# Side-chain changes in a minibinder for a Methanopyrus roadblock/LC7 protein

The target, a roadblock/LC7 domain-containing protein from an unclassified Methanopyrus: MELDDVVKEHGVLCAFVATEDGFVVDAAHDTDIDPEESAALAATAVMRLKNVMNRLIGESEEEMEIIAVCGHSLALKEVEGGLIVGLLYDSNEVPTGIVKLILQELEEEYRGRSVEELL

The starting binder, 65 residues long: SNKIYILAGLQYLENLADKVVDAVDELEEQGVEDKDILFEAAMEGAEEAREEHEEVMREIEEAEQ

Modelled complex:
């Protein structure tokens, strides 16, 4: 499954794969926004929040996180090997079940892959 | 256009991380170890970020009228 197909076929606005420190491995979008800059910012911010919250209330390494932003949602999933997959989508147009399925398929595709292998 | 709303959401996400992390880090630097106190500070930072985002959204909506 390629990120361009995710955006084109499912109505997702932006899809990305990045490292936990914000290095973008791949990105696609159906907007005028630079997908690499957006993905790097989102991945970095979420990882900072996750690290703090894990220190305070305990961690879950396998949980999908959905952050609602003014009718748009950002869904993220950690992938074993230090990668994060993310989807930005219009929550009125894309059902959450579809988002979860896409994230699961992307997680399976990138599991155990290194940044060097993907570049 | 979706672009301005997406950019505002990304700015909110960055501001949220900044305010939460900074609030916790500042207290930890002062030697605070009580996780309930740290969590309360994190939630206060998050509330501030949300309030700032709501103001940004009001400004965007007014500009689009």
């Amino acid at each position: 499954m390629e990120l361009d197909d995710v955006v084109k076929e499912h109505g997702v606005l932006c899809a990305f794969v990045a490292t936990e420190d914000g290095f973008v491995v791949d990105a696609a979008h159906d907007t005028d926004i630079d997908p690499e800059e957006s993905a790097a910012l989102a991945a970095t911010a979420v990882m900072r929040l996750k690290n703090v919250m894990n220190r305070l209330i305990g961690e879950s390494e396998e949980e999908m996180e959905i952050i609602a932003v003014c009718g748009h949602s950002l869904a993220l999933k950690e992938v074993e090997g230090g990668l994060i997959v993310g989807l930005l989508y219009d929550s009125n147009e894309v059902p959450t079940g579809i988002v979860k399925l896409i994230l699961q398929e992307l997680e399976e595709e990138y599991r155990g892959r290194s940044v060097e292998e993907l570049l | 256009s979706n672009k301005i709303y997406i950019l505002a959401g990304l700015q909110y996400l960055e501001n949220l991380a900044d305010k939460v992390v900074d609030a916790v880090d500042e207290l930890e630097e002062q030697g605070v170890e009580d996780k309930d106190i740290l969590f309360e500070a994190a939630m206060e930072g998050a509330e501030e970020a949300r309030e700032e985002h709501e103001e940004v959204m009001r400004e965007i909506e007014e500009a689009e009228q």

The site is a largely nonpolar helical surface on the target, running from Pro35 to Ile57 and bordered by strands and a loop around Ile33. The binder lays its first helix along this surface, with support from its second. All structures and outcomes here are computer predictions, and none has been checked by experiment.

Each round changes the binder and compares the result with the working design, the best one up to that point.

## Round 1: methionine in place of Lys3, phenylalanine in place of Tyr5

Q: Before these changes go on the order sheet, are they predicted to hurt binding?

A: No, they are essentially neutral. Met3 keeps the lysine's contact with target Ile33 and adds target Asp32. Phe5 gives up the tyrosine's faint touch on target His72, and binder His53 leaves target Cys70. Gains and losses may cancel, and the starting design stays.

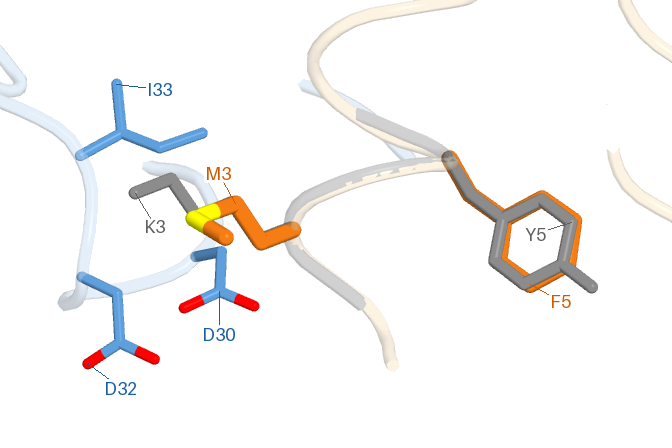
Met3 and Phe5 near target Asp30, Asp32 and Ile33, with the old binder laid onto the new pose; in close-ups, old side chains are gray, new ones orange and target residues blue. Here and below, any dashes link polar atoms that lie close in one sampled model; the text follows the consensus of the predictions, so the two can differ.

## Round 2: phenylalanine in place of Tyr5, valine in place of Leu13

Q: With this pair, would you predict a stronger or weaker binder?

A: Much stronger. Phe5 now rests against target Cys70. Binder Leu13 covered target Ala42, Ala45 and Val46, whereas the shorter valine meets Ala42 and Ile67. Binder Ile6 gains target His72, while Ile6 and Leu7 leave target Ile33 and binder His53 leaves Cys70. A smaller side chain may let the helix settle differently, but neither change is tested alone. Both enter the working design.

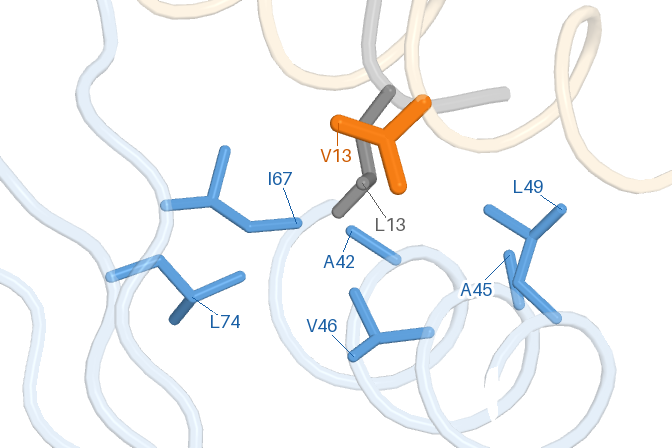
Valine in place of Leu13, with target Ala42, Ala45, Val46 and Ile67.

## Round 3: glutamine in place of Glu14

Q: How does this change compare with the working design?

A: It probably outperforms it. The glutamate lay against target Leu41, and glutamine reaches Ala42 as well, although binder Val13 loses target Ile67. A neutral amide is plausibly easier to hold against this nonpolar patch than a charge. Gln14 is carried forward.

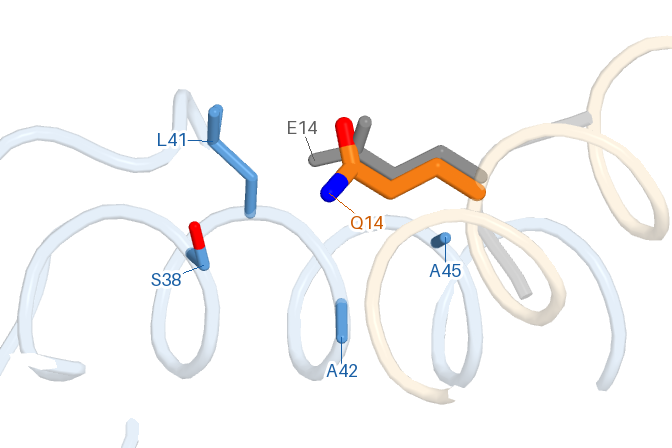
Glutamine in place of Glu14, with target Ser38, Leu41, Ala42 and Ala45.

## Round 4: proline in place of Val24

Q: What happens to predicted affinity when proline goes in here?

A: It falls sharply. Val24 sits against target Val52, and with proline the binder can no longer be placed reliably. Proline lacks the backbone hydrogen that helical bonding needs, so it probably distorts the main binding helix. Valine stays.

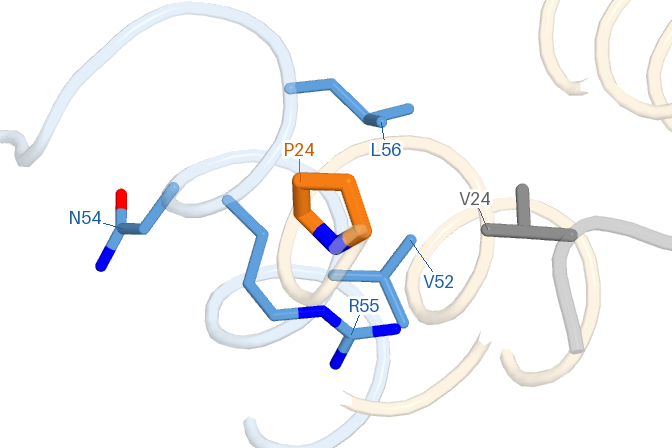
Proline in place of Val24, laid onto the earlier pose, near target Val52, Arg55 and Leu56.

## Round 5: arginine in place of Gly9

Q: Would you expect this change to destabilise the complex?

A: Yes, the complex is likely destabilised. Glycine only grazes target Val69. Arginine contacts both Val69 and Cys70, but binder Phe5 loses its hold on Cys70. A bulky charged group seems a poor replacement for an aromatic ring on these nonpolar residues, and Gly9 remains.

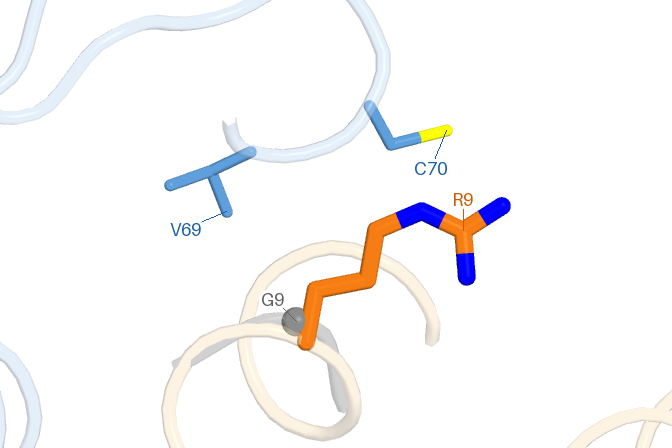
Arginine in place of Gly9, with target Val69 and Cys70.

## Round 6: glutamate in place of Ala17

Q: Before ordering this variant, should I expect binding to suffer?

A: Yes, it is predicted to suffer badly. Ala17 fits against target Ala45, and the glutamate variant finds no dependable binding position. Where alanine meets alanine, there is probably little room for a longer side chain and little water for its charge. The change is dropped.

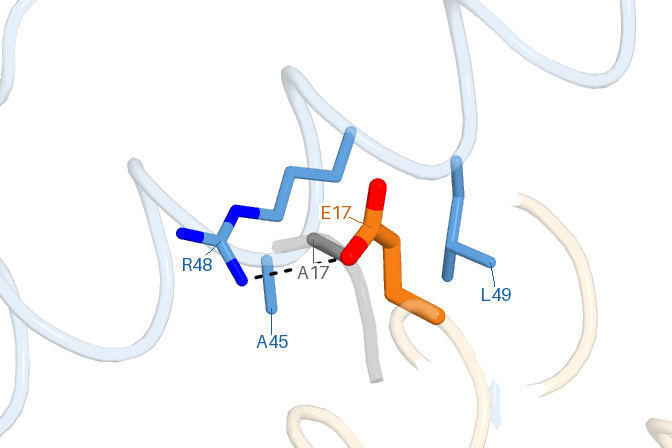
Glutamate in place of Ala17, with target Ala45, Arg48 and Leu49.

## Round 7: methionine in place of Lys3

Q: Made alone, does this change give a stronger or weaker binder?

A: Stronger, by prediction. Lysine touched target Ile33, while methionine spreads across Thr31, Ile33 and Pro35. Its flexible, uncharged chain appears to suit this loop. The same change was part of a neutral pair in round 1, so its value may depend on the surrounding sequence. Met3 joins the working design.

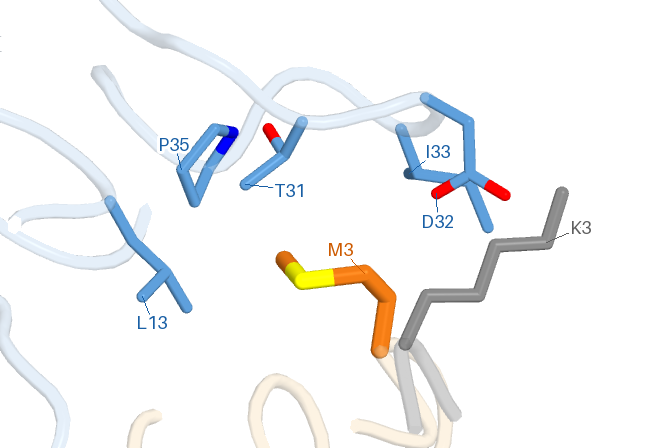
Methionine in place of Lys3, with target Thr31, Ile33 and Pro35.

## Round 8: valine in place of Phe39

Q: How does this second-helix change measure up against the working design?

A: It probably matches it. The phenylalanine ring lies on target Met53 and Ile57. Valine contacts target Leu56 instead, as binder Val24 now does too, which may make up for the lost ring. Phe39 is retained.

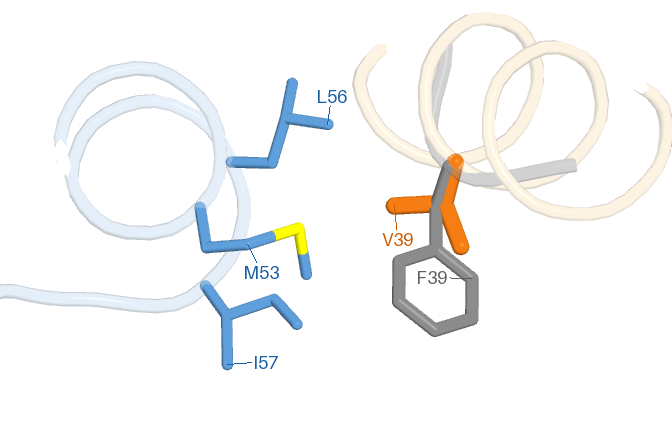
Valine in place of Phe39, with target Met53, Leu56 and Ile57.

## Round 9: arginine in place of Lys35, leucine in place of Ala42

Q: What do these two binder changes do to affinity?

A: Predicted affinity holds steady. Lys35 hydrogen-bonds to the backbone of target Arg55 and leans on Leu56, while arginine bonds to the Leu56 backbone instead. Binder Leu42 firms up the alanine's marginal contact with Leu56, but binder Phe39 loses target Met53. This looks like an even exchange, and neither change is kept.

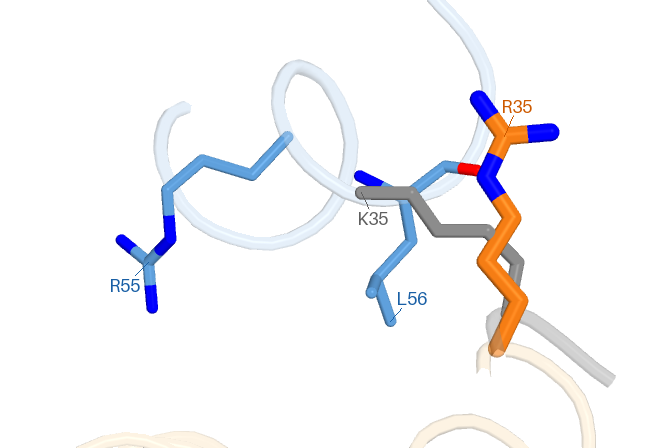
Arginine in place of Lys35, with target Arg55 and Leu56.

## Round 10: tyrosine in place of Met3, tryptophan in place of Gln14

Q: Would you expect these two aromatic residues to destabilise the complex?

A: Yes, probably severely. Tyr3 keeps target Thr31 and Ile33 but exchanges Pro35 for target Leu13. Trp14 keeps target Leu41 but exchanges Ala42 for Ala45, and binder Ala17 loses target Leu49. Large rigid rings may prop the helix away from the surface, though either change could be responsible. Both are discarded.

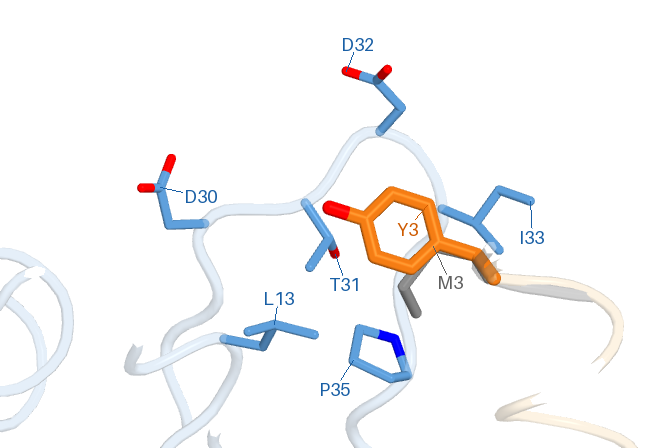
Tyrosine in place of Met3, with target Leu13, Thr31, Ile33 and Pro35.

## Round 11: glutamate in place of Ala17

Q: If I order this change in the design that now carries Met3, is it predicted to hurt?

A: Yes, heavily. Ala17 here contacts target Ala45 and Leu49, and glutamate again leaves the binder without a credible placement. Nearby target Arg48 apparently cannot compensate for a charge in this snug spot. Alanine stays.

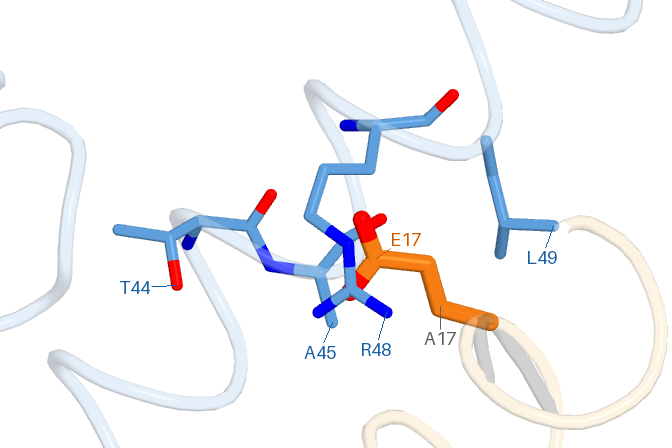
Glutamate in place of Ala17, laid onto the earlier pose, near target Ala45, Arg48 and Leu49.

## Round 12: leucine in place of Val13, asparagine in place of Asp18

Q: Would you call the modelled result a stronger or weaker binder?

A: Much weaker. Binder Leu13 adds target Ala45 and Val46 to the valine's Ala42, and Asn18 reduces the salt bridge with target Arg48 to a hydrogen bond. Binder Ile6 and His53 gain target Ile33 and Val69 respectively, but Met3 loses target Thr31, and both Met3 and Leu7 lose target Pro35. The added bulk, the missing charge or both could be at fault. The pair is rejected.

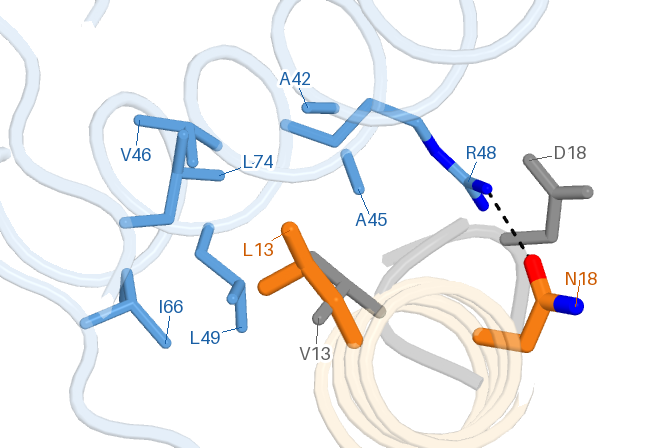
Leucine in place of Val13 and asparagine in place of Asp18, with target Ala42, Ala45, Val46 and Arg48.

## Round 13: threonine in place of Glu28

Q: How does this variant fare against the working design?

A: It probably performs about as well. Glu28 forms a salt bridge with target Arg55, whereas threonine makes no lasting contact. The bridge may be dispensable because binder Asp25 pairs with the same arginine. With nothing gained, Glu28 stays.

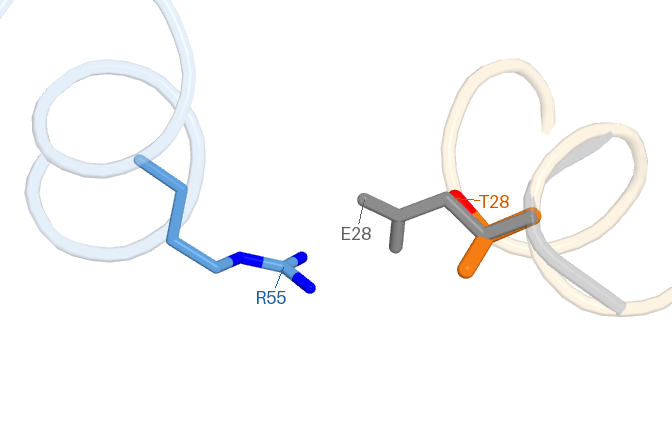
Threonine in place of Glu28, with target Arg55.

## Round 14: histidine in place of Ser1, glutamine in place of Asp18

Q: What happens to affinity when both are introduced?

A: Predicted affinity drops steeply. Unlike the free serine, His1 hydrogen-bonds to target Asp90 and touches Glu93, but Gln18 abandons target Arg48. The binder shifts: Phe5 meets target Leu13 and His72, Met3 leaves target Thr31 and Pro35, and Ile6 leaves His72. As in round 12, suspicion falls on the lost Asp18 charge, though it is never removed alone. Neither change is adopted.

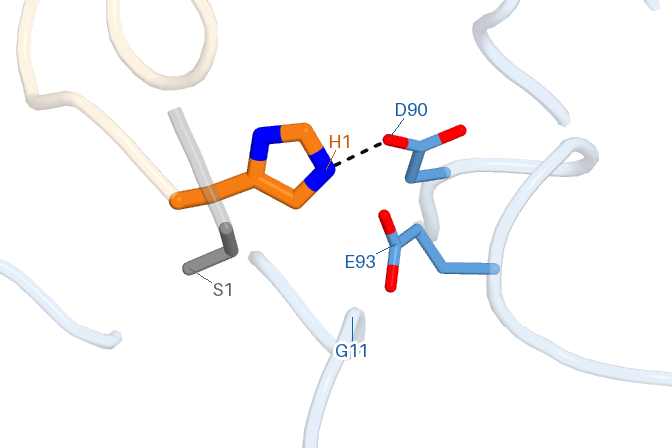
Histidine in place of Ser1 near target Asp90 and Glu93, with the old binder laid onto the new pose.

## Round 15: leucine in place of Phe39

Q: Would you expect this substitution to destabilise the complex?

A: No, stability likely stays the same. Leucine keeps target Ile57 and lets go of Met53. Taken with valine in round 8, this suggests the position accepts nonpolar side chains of several sizes. The working design keeps phenylalanine.

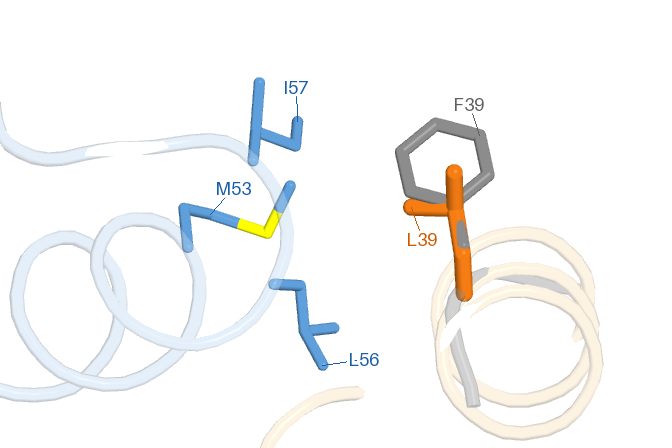
Leucine in place of Phe39, with target Met53, Leu56 and Ile57.

## Round 16: arginine in place of Ile6

Q: Before I order it, is this change expected to hurt binding?

A: Yes, a great deal. Ile6 nestles against target His72 and Leu88. Arginine instead meets target Leu13 and forms a salt bridge with target Asp30, while binder Met3 loses target Pro35 and binder Leu10 loses target Val69. The new charge pair apparently cannot repay the lost nonpolar packing, so Ile6 stays.

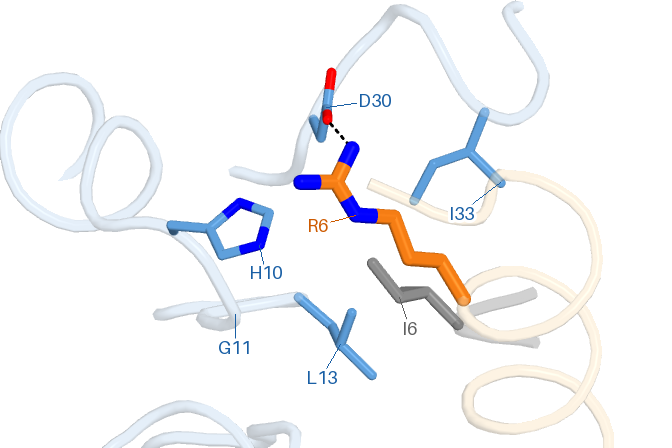
Arginine in place of Ile6 near target Leu13, Asp30 and Ile33, with the old binder laid onto the new pose.

## Round 17: alanine in place of Val20

Q: Would this make a stronger or weaker binder?

A: Neither; predicted binding is comparable. Alanine only brushes target Leu49, which valine contacted firmly. Binder Val13, Gln14 and Val21 gain target Ile67, Ala45 and Leu49 respectively. Meanwhile, binder Leu10 leaves target Ala42, Leu16 leaves Leu49, and Asp25 loses its bridge to target Arg55. The interface seems to rearrange at little net cost, and Val20 remains.

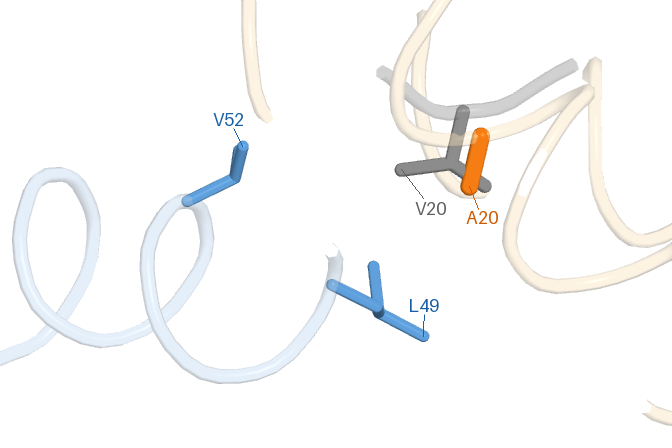
Alanine in place of Val20, with target Leu49 and Val52.

## Round 18: threonine in place of Ile4, arginine in place of Lys35

Q: How does this pair compare with the working design?

A: It probably matches it. Position 4 only skims target Ile33 with either side chain. Arg35 loses the lysine's hydrogen bond and sits loosely by target Arg55 and Leu56, suggesting that this bond contributes little. Neither change is carried forward.

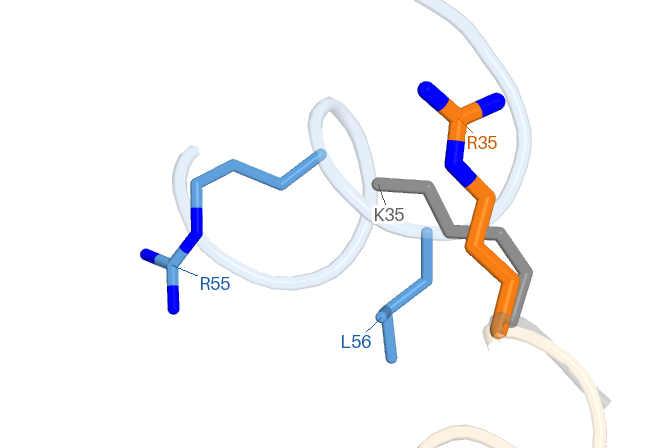
Arginine in place of Lys35, with target Arg55 and Leu56.

## The final design

The best design comes from round 7 and carries Met3, Phe5, Val13 and Gln14. It is predicted to bind far better than the start, with a confidently modelled interface.

Its sequence: SNMIFILAGLQYVQNLADKVVDAVDELEEQGVEDKDILFEAAMEGAEEAREEHEEVMREIEEAEQ

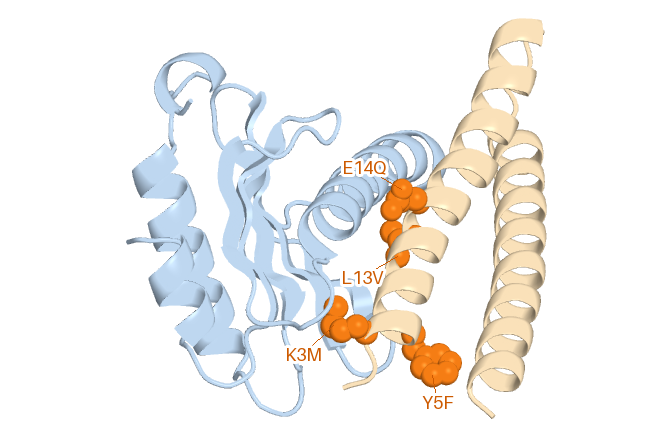
The whole final complex, target pale blue and binder pale orange, with side chains that differ from the start as orange spheres.

## What this target wants from a binder

The predictions favor an unbroken first helix with a closely fitting nonpolar face. At one end, flexible Met3 and Leu7 cover target Ile33 and Pro35, Ile6 meets target His72 and Leu88, and Leu10 spans target Ser38, Ala42 and Val69. The middle favors small Ala17 against target Ala45 and Leu49, and neutral Gln14 beside target Leu41. Compact Val13 also looks useful, although it arrives together with Phe5. Further along, Val21 and Val24 cover target Val52.

Among the charges, binder Asp18 opposite target Arg48 looks worth preserving, on the evidence of paired changes. Individual bridges to target Arg55 appear more expendable. Binder positions 20 and 39 tolerate smaller nonpolar residues, and position 35 accepts lysine or arginine.

The predictions argue against proline at binder position 24, arginine at 6 or 9, glutamate at 17, and large aromatic rings at 3 and 14 together. A new contact or salt bridge tends not to pay when it displaces existing nonpolar packing.